The target is an AlpA family phage regulatory protein from Sphaerotilus.

Target sequence: MVSNTHPQATATPAPAEAKPDRLIRLAEVETLTGLKKSSLYNLLRAGKFVKPVRLSSRCTAWSYAAVQAWIQARITEAEAQQ

Starting binder sequence: SYEEEAERALKEAKKNGGKVSIDAKSLVEKYSLEDLKDLLADRLPEEYGVYWDMVGVESVKAEDGRLVFIFKDPDDEAFKFLMKVLFKIRREQ

Backbone model:
């Protein structure tokens, strides 16, 4: 039965059956955010971007879901400043 | 100063297609190349909040007591942070 009575749909936009997350590398982060790596470095050093996952000493990645959430938060903040 | 030495290294890299050679005899003699890269990569986020694979290092070789780096499209500040980490570790030996 698919019940679409949707008090749950109004309570949280996150899907109840979200797909597993995935890891993405710097090039995809640049594409998704529209920021060049120098801007991302500055945000990281300021604590204002998603903290990456270190897969090894020399291999760093980000949660795709966390990056998407960060993007949405920026959009929401920009809309609220009006 | 490390900042001045890092600036000179950046200029060398820009002049030579992303290639720079750094005196590091004590490090090359003490560490395998892979262990040295890991040492640099572990210190970099702690010191400067950036990560190894964000810097743009394409390769590192050891030649005649020098570390020869080749970079691909490095960010200037991230490049200099890596160089300063190297200079600090070299001094600690």
């Amino acid at each position: 039965m698919v019940s679409n009575t949707h008090p749950q749909a109004t309570a949280t936009p996150a899907p109840a059956e979200a797909k597993p997350d995935r890891l993405i590398r710097l090039a995809e982060v640049e594409t998704l955010t529209g920021l060049k790596k120098s801007s991302l470095y500055n945000l990281l050093r300021a604590g204002k971007f998603v903290k990456p996952v270190r897969l090894s000493s020399r291999c760093t990645a980000w949660s795709y879901a966390a990056v998407q959430a960060w993007i949405q938060a920026r959009i929401t903040e920009a809309e609220a400043q009006q | 100063s490390y900042e001045e030495e890092a600036e000179r290294a950046l200029k060398e890299a820009k002049k030579n297609g992303g290639k720079v050679s750094i005196d590091a005899k004590s490090l090359v003699e003490k560490y395998s190349l892979e262990d040295l890269k890991d040492l640099l990569a572990d210190r970099l986020p702690e010191e400067y909040g950036v990560y190894w694979d964000m810097v743009g290092v394409e390769s590192v070789k050891a030649e005649d007591g020098r570390l020869v780096f080749i970079f691909k499209d490095p960010d200037d500040e991230a490049f200099k942070f890596l160089m300063k980490v190297l200079f600090k570790i070299r001094r600690e030996q």

All structures and binding outcomes here are computed predictions, with no measured affinities behind them.

## Design 1: Tyr51Asp

With Tyr51Asp, predicted affinity falls sharply. In the starting binder, Tyr51 sits in a loop and lies against the target's Pro52, Arg54 and Thr60. With aspartate there, the complex can no longer be modelled reliably. A short carboxylate probably cannot replace the broad surface of the ring, even with an arginine nearby.

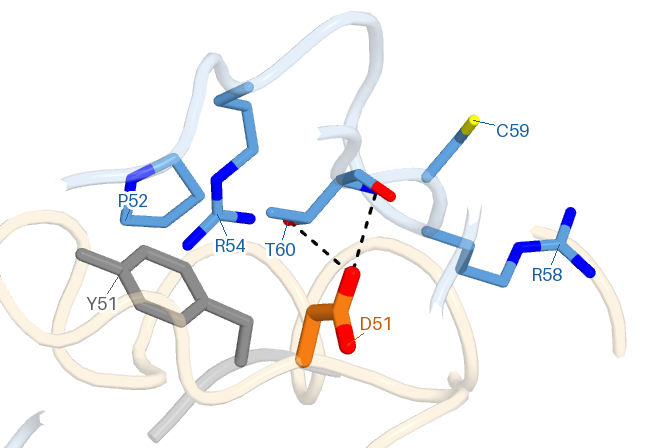
Tyr51Asp near target Pro52, Arg54 and Thr60, with the old side chain in gray, the new one in orange and target residues in blue. The close-ups each come from a single predicted structure, whose polar contacts are dashed; the text counts only contacts that most of the models share.

## Design 2: Lys37His

The Lys37His binder is predicted to bind more weakly than its parent. Lys37, on the binder's third helix, rests against target Arg58 despite their shared positive charge. Histidine keeps that packing and adds a hydrogen bond, but binder Asp42 loses its hydrogen bond to target Ser57. That loss may outweigh the local gain.

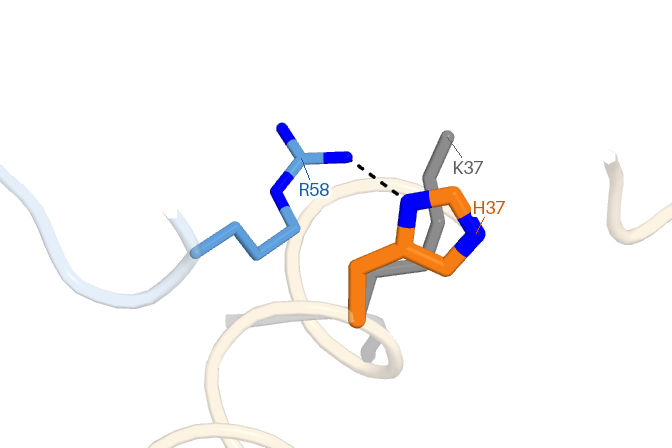
Lys37His beside target Arg58.

## Design 3: Lys37Tyr + Pro45Asp + Asp75Gln

Predicted affinity rises with Lys37Tyr + Pro45Asp + Asp75Gln, and this design becomes the parent. Tyr37 lies against target Arg58 without lysine's charge conflict. On the same helix, Pro45 only grazed target Arg54, whereas Asp45 packs against it and forms a salt bridge. In a binder loop, Gln75 keeps the aspartate's contact with target Tyr41, reaches Ser38 and hydrogen-bonds to Asn42.

Elsewhere, the backbones of binder Gly49 and Lys72 gain hydrogen bonds to target Arg45 and Lys37, respectively. Binder Met54 reaches target Leu40, while binder Asp53 loses its bond to the side chain of target Thr60. This comparison alone cannot say which substitution is responsible for the gain.

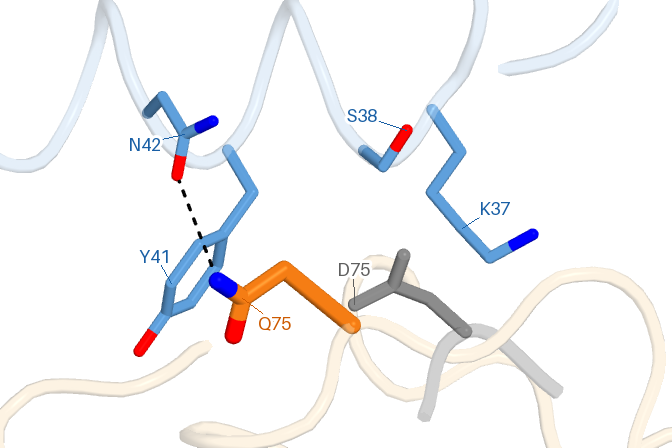
Asp75Gln among target Lys37, Ser38, Tyr41 and Asn42.

## Design 4: Gly49Asp

Gly49Asp is predicted to be damaging. This loop position hydrogen-bonds to target Arg45 through its backbone both before and after the substitution, and the new carboxylate makes no salt bridge. The contacts do not explain the decline, though the loop may need a backbone conformation that comes more easily to glycine.

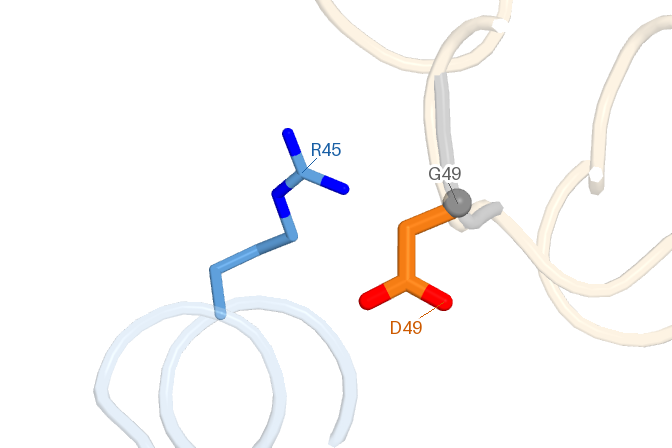
Gly49Asp next to target Arg45.

## Design 5: Gln75Glu

Gln75Glu is predicted to bind far more weakly. Glutamate still touches target Tyr41, but gives up the packing on Ser38 and the hydrogen bond to Asn42. Binder Gly49 also loses its bond to target Arg45, although binder Tyr51 picks up target Leu44. Since glutamine and glutamate are nearly the same shape, the likely cause is the added charge or the loss of the amide as a hydrogen-bond donor.

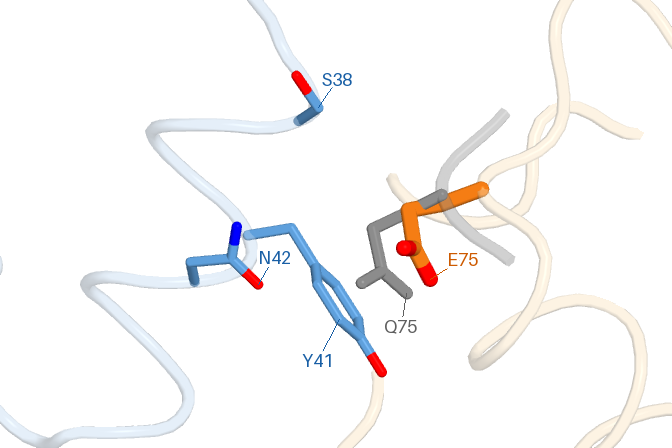
Gln75Glu with target Ser38, Tyr41 and Asn42.

## Design 6: Tyr51Glu

Tyr51Glu brings a steep drop in predicted affinity. The parent's tyrosine covers target Pro52 and Thr60, while the glutamate variant has no dependable binding geometry. An acid longer than aspartate is therefore no remedy, which suggests that this patch needs a large, uncharged surface.

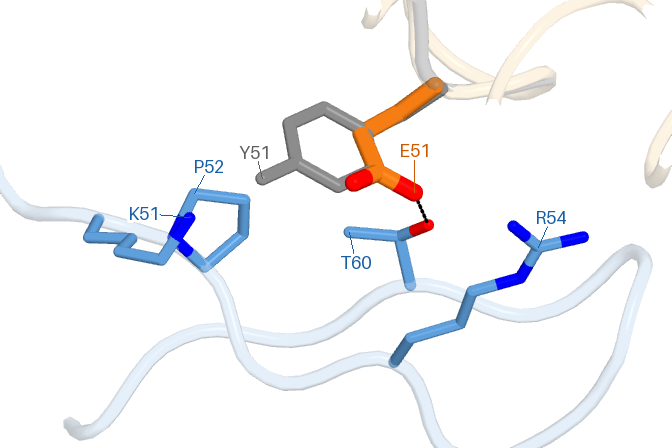
Tyr51Glu near target Lys51, Pro52, Arg54 and Thr60.

## Design 7: Ala41Arg

The Ala41Arg substitution is predicted to be severely damaging. Ala41, on the binder's third helix, tucks against target Ser57 and makes a backbone hydrogen bond to Arg54. With arginine, the binder's placement becomes uncertain. There is probably little room here, and the new positive charge would fall close to target Arg54 and Arg58.

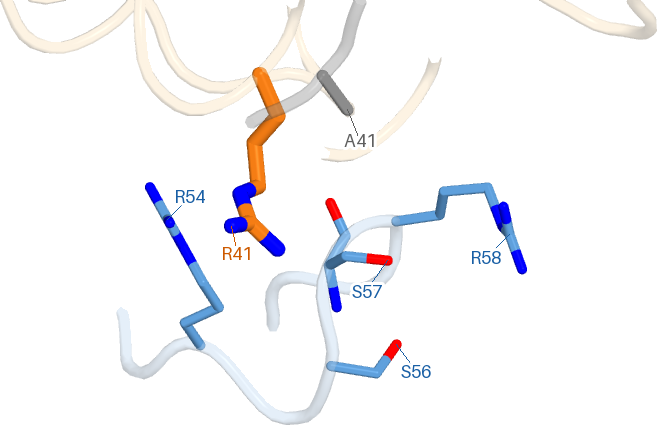
Ala41Arg alongside target Arg54, Ser56, Ser57 and Arg58.

## Design 8: Phe81Arg

Predicted binding is much weaker with Phe81Arg. Phe81, on the binder's fourth helix, only brushes target Tyr41 and Arg45. Arginine hydrogen-bonds to Tyr41 but brings a positive charge up to Arg45, which loses both its salt bridge with binder Glu77 and its bond to the Gly49 backbone. Repulsion plausibly disturbs Arg45, and the phenylalanine may also have supported the binder's own fold.

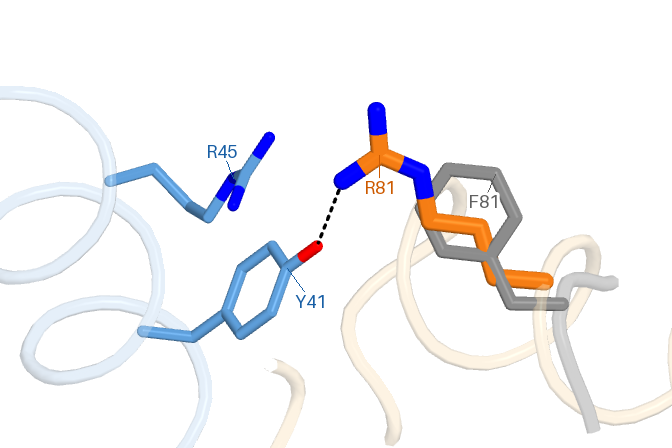
Phe81Arg beside target Tyr41 and Arg45.

## Design 9: Gln75Asp

Gln75Asp, which restores the starting residue, lowers predicted affinity greatly. Like glutamate, aspartate keeps target Tyr41 but loses Ser38 and Asn42. The hydrogen bonds from binder Gly49 to target Arg45 and from binder Glu77 to target Tyr41 go as well. This reversal isolates Gln75 as an important contributor to design 3, and with both acids faring badly, the neutral amide seems to be what matters.

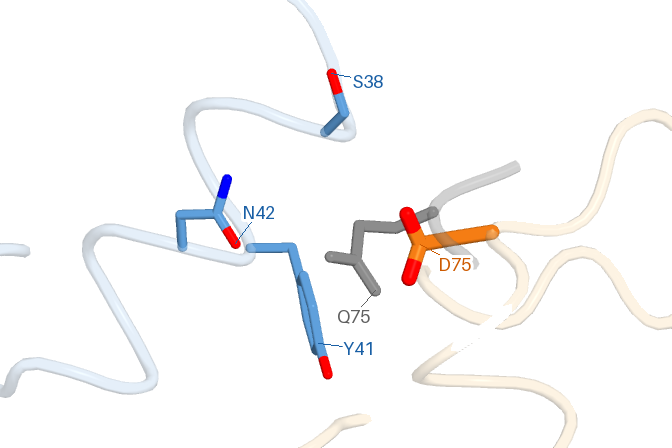
Gln75Asp facing target Ser38, Tyr41 and Asn42.

## Design 10: Gly56Lys + Glu77Leu + Ala78Lys

Together, Gly56Lys + Glu77Leu + Ala78Lys are predicted to bind far more weakly. In the parent, the binder's loop residue Gly56 lies just within reach of target Lys37. On the fourth helix, Glu77 and Ala78 both pack against target Tyr41, and Glu77 also hydrogen-bonds to it and forms a salt bridge with Arg45.

The variant yields no trustworthy complex. Removing an acid and adding lysines seems a poor match for this basic surface, but the effects cannot be separated here.

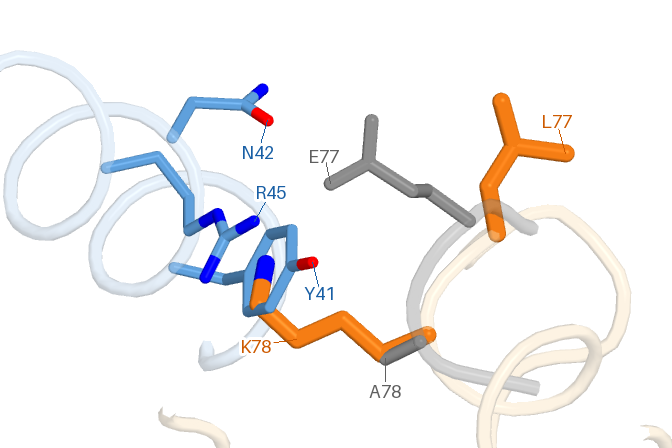
Glu77Leu and Ala78Lys, laid onto the parent's pose, near target Tyr41, Asn42 and Arg45.

## Design 11: Glu77Leu

On its own, Glu77Leu is predicted to be highly damaging, and again the binding mode is unresolved. Leucine could in principle pack against target Tyr41, but it can neither hydrogen-bond to it nor pair with Arg45, so those polar contacts appear important. This substitution could account for the outcome of design 10, leaving the effect of either lysine unknown.

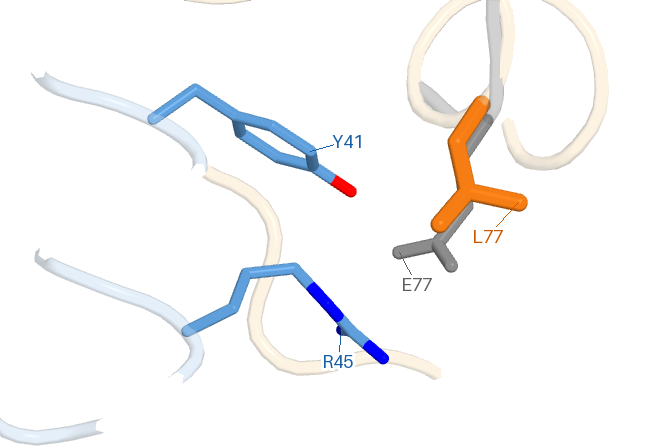
Glu77Leu with target Tyr41 and Arg45.

## Design 12: Met54Val

Predicted affinity drops a long way with Met54Val. From its binder loop, Met54 reaches into a hydrophobic pocket formed by target Leu26, Leu40, Tyr41, Leu44 and Trp62. Valine touches only Tyr41, and the backbone hydrogen bonds from binder Ala41 and Gly49 to target Arg54 and Arg45 are lost too. Being nonpolar is apparently not enough, since a short, branched side chain lacks the reach to fill this pocket.

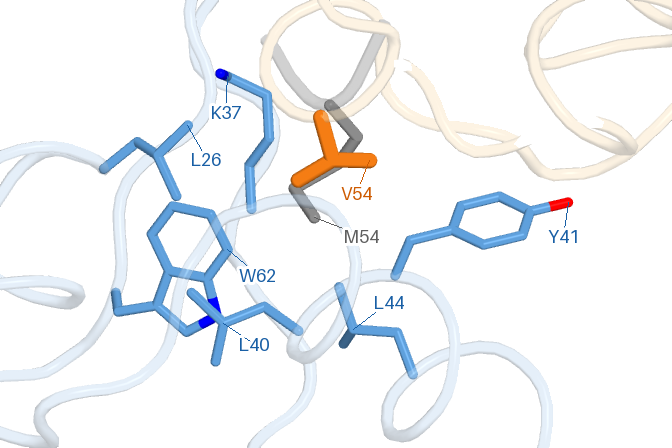
Met54Val among target Leu26, Lys37, Leu40, Tyr41, Leu44 and Trp62.

## Design 13: Gly56Tyr

The Gly56Tyr design is predicted to bind much more weakly. Glycine makes only glancing contact with target Lys37, yet tyrosine leaves the binder without a well-defined position on the target. So slight a contact cannot explain the result. The ring may not fit, or the loop that also carries Met54 may depend on glycine's flexibility.

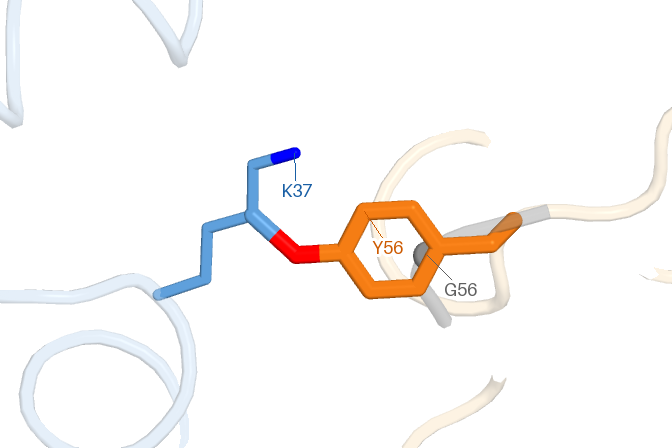
Gly56Tyr close to target Lys37.

## Design 14: Asp53Glu

Asp53Glu lowers predicted affinity. Binder Asp53 forms a salt bridge with target Arg25, packs against Thr60 and hydrogen-bonds to its backbone. Glutamate keeps all of this, adding contact with Cys59 and a bond to the Thr60 side chain.

The cost seems to lie elsewhere. Target Leu44 now touches binder Tyr51 instead of Met54, and the backbone bonds from binder Gly49 and Lys72 disappear. The longer side chain may shift the loop enough to outweigh its own gains.

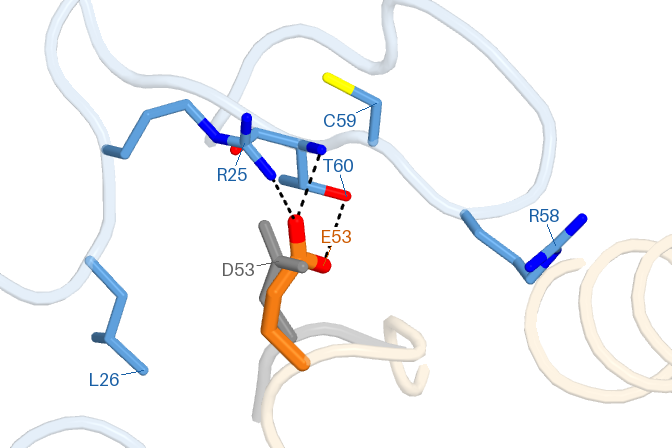
Asp53Glu near target Arg25, Leu26, Arg58, Cys59 and Thr60.

## Design 15: Tyr37Lys

Tyr37Lys is predicted to bind more tightly, and it becomes the parent, retaining Asp45 and Gln75. The restored lysine packs against target Arg58 as tyrosine did, and brings back the like-charge pairing. Binder Gly49 loses its bond to target Arg45 and Gln75 its contact with target Ser38, while binder Asp73 is no longer close to the similarly charged target Glu30.

These contacts offer no clear reason for the gain. Lysine now outperforms both histidine and tyrosine, perhaps because it suits the helix and its acidic neighbors, binder Glu34 and Asp38. Design 3 seems to have improved in spite of its tyrosine.

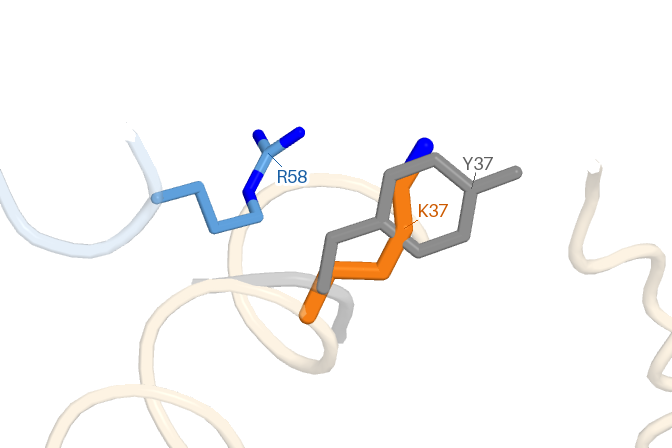
Tyr37Lys against target Arg58.

## Design 16: Lys37Ser + Ala41Phe + Gln75Ser

A large fall in predicted affinity follows Lys37Ser + Ala41Phe + Gln75Ser. In the parent, these binder positions contact target Arg58, Ser57 and the Tyr41–Asn42 pair, respectively, but the variant cannot be placed with any certainty. The serines may be too short to reach their partners, and phenylalanine may crowd position 41, as arginine probably did. No single substitution can be assigned the blame.

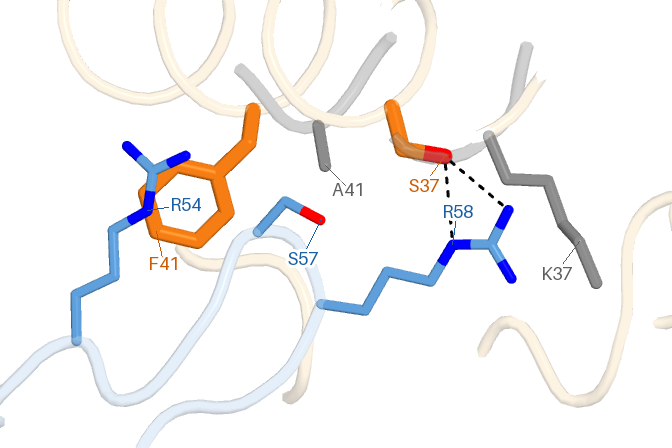
Ala41Phe and Lys37Ser near target Arg54, Ser57 and Arg58.

## Design 17: Asp45His

Asp45His is predicted to be advantageous and is carried forward. In this parent, binder Asp45 packs against target Arg54 but no longer forms a salt bridge, so there is no ion pair to lose. Histidine keeps the packing, and its flat ring may suit the arginine's guanidinium group.

Binder Tyr51 gains contact with target Leu44 and Arg54, and Gln75 regains Ser38, although Met54 loses Leu44. The benefit may come partly from this wider adjustment.

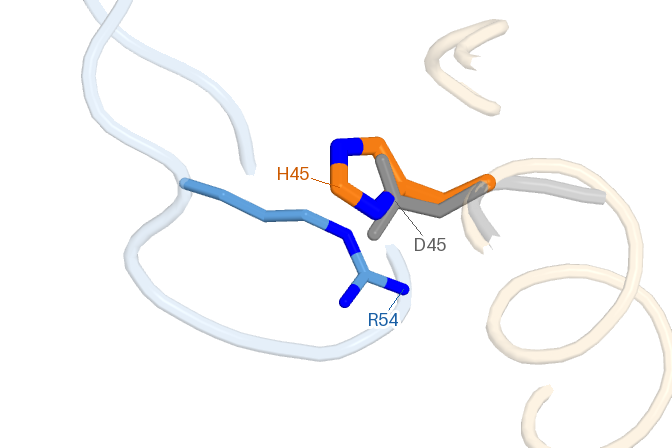
Asp45His beside target Arg54.

## Design 18: Glu34Tyr

Glu34Tyr is predicted to be tolerated, with affinity essentially unchanged, so the parent is kept. Glu34, on the binder's third helix, forms a salt bridge with target Arg58, whereas tyrosine makes a backbone hydrogen bond to it. This bridge appears dispensable, perhaps because binder Asp38 also pairs with Arg58.

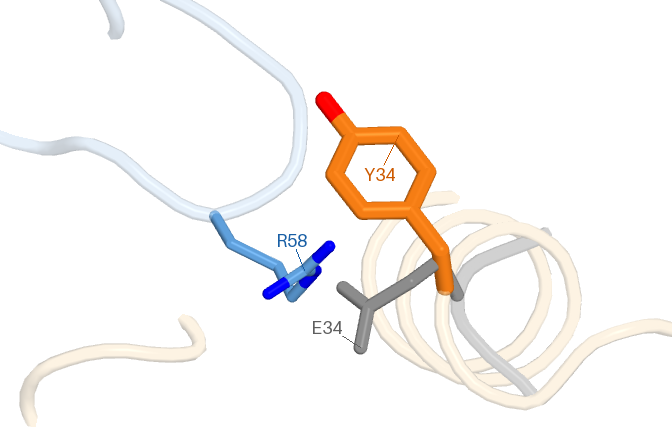
Glu34Tyr next to target Arg58.

## The final binder

The best binder is design 17, which differs from the start by Pro45His + Asp75Gln. It is predicted to bind far more tightly than the starting design, with a confidently modelled interface.

Final binder sequence: SYEEEAERALKEAKKNGGKVSIDAKSLVEKYSLEDLKDLLADRLHEEYGVYWDMVGVESVKAEDGRLVFIFKDPQDEAFKFLMKVLFKIRREQ

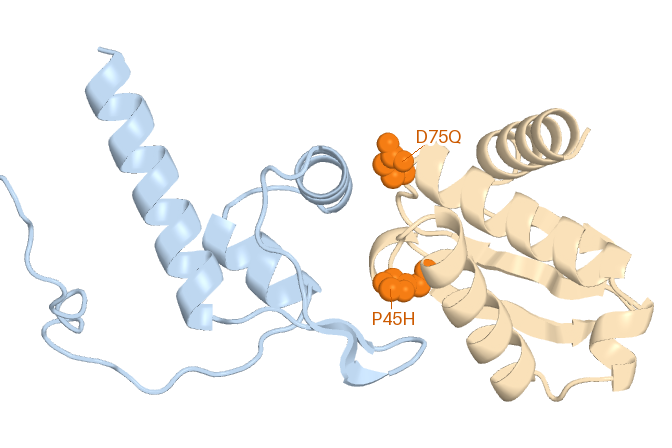
The whole final complex, with the target in pale blue, the binder in pale orange and side chains that differ from the start as orange spheres.

## What this target wants

The predictions favor a binder loop that presents large, uncharged side chains. Position 54 needs one that is long and hydrophobic, like methionine, to reach target Leu40, Tyr41 and Trp62. Position 51 favors tyrosine, lying across target Leu44, Pro52, Arg54 and Thr60. Between them, aspartate serves better than glutamate at position 53, facing target Arg25 and Thr60.

Around the target helix bearing Tyr41, the models prefer a neutral glutamine at binder position 75, bonding to Asn42, and a glutamate at 77, engaging both Tyr41 and Arg45. Along the binder's third helix, Asp38 and Asp42 pair with target Arg58 and Arg54, though neither is varied here. Among the residues tried on that helix, the predictions favor lysine at 37, a small alanine at 41 and histidine at 45, while 34 accepts glutamate or tyrosine.

The substitutions to avoid, on these predictions, are acids at binder positions 51 and 75, arginine at 41 or 81, a short side chain at 54 and loss of the carboxylate at 77. The glycines at 49 and 56 are best left alone. Although the target surface is rich in arginine, negative charge is favored only at particular sites, and a new hydrogen bond is a poor trade if it unsettles the contacts around it.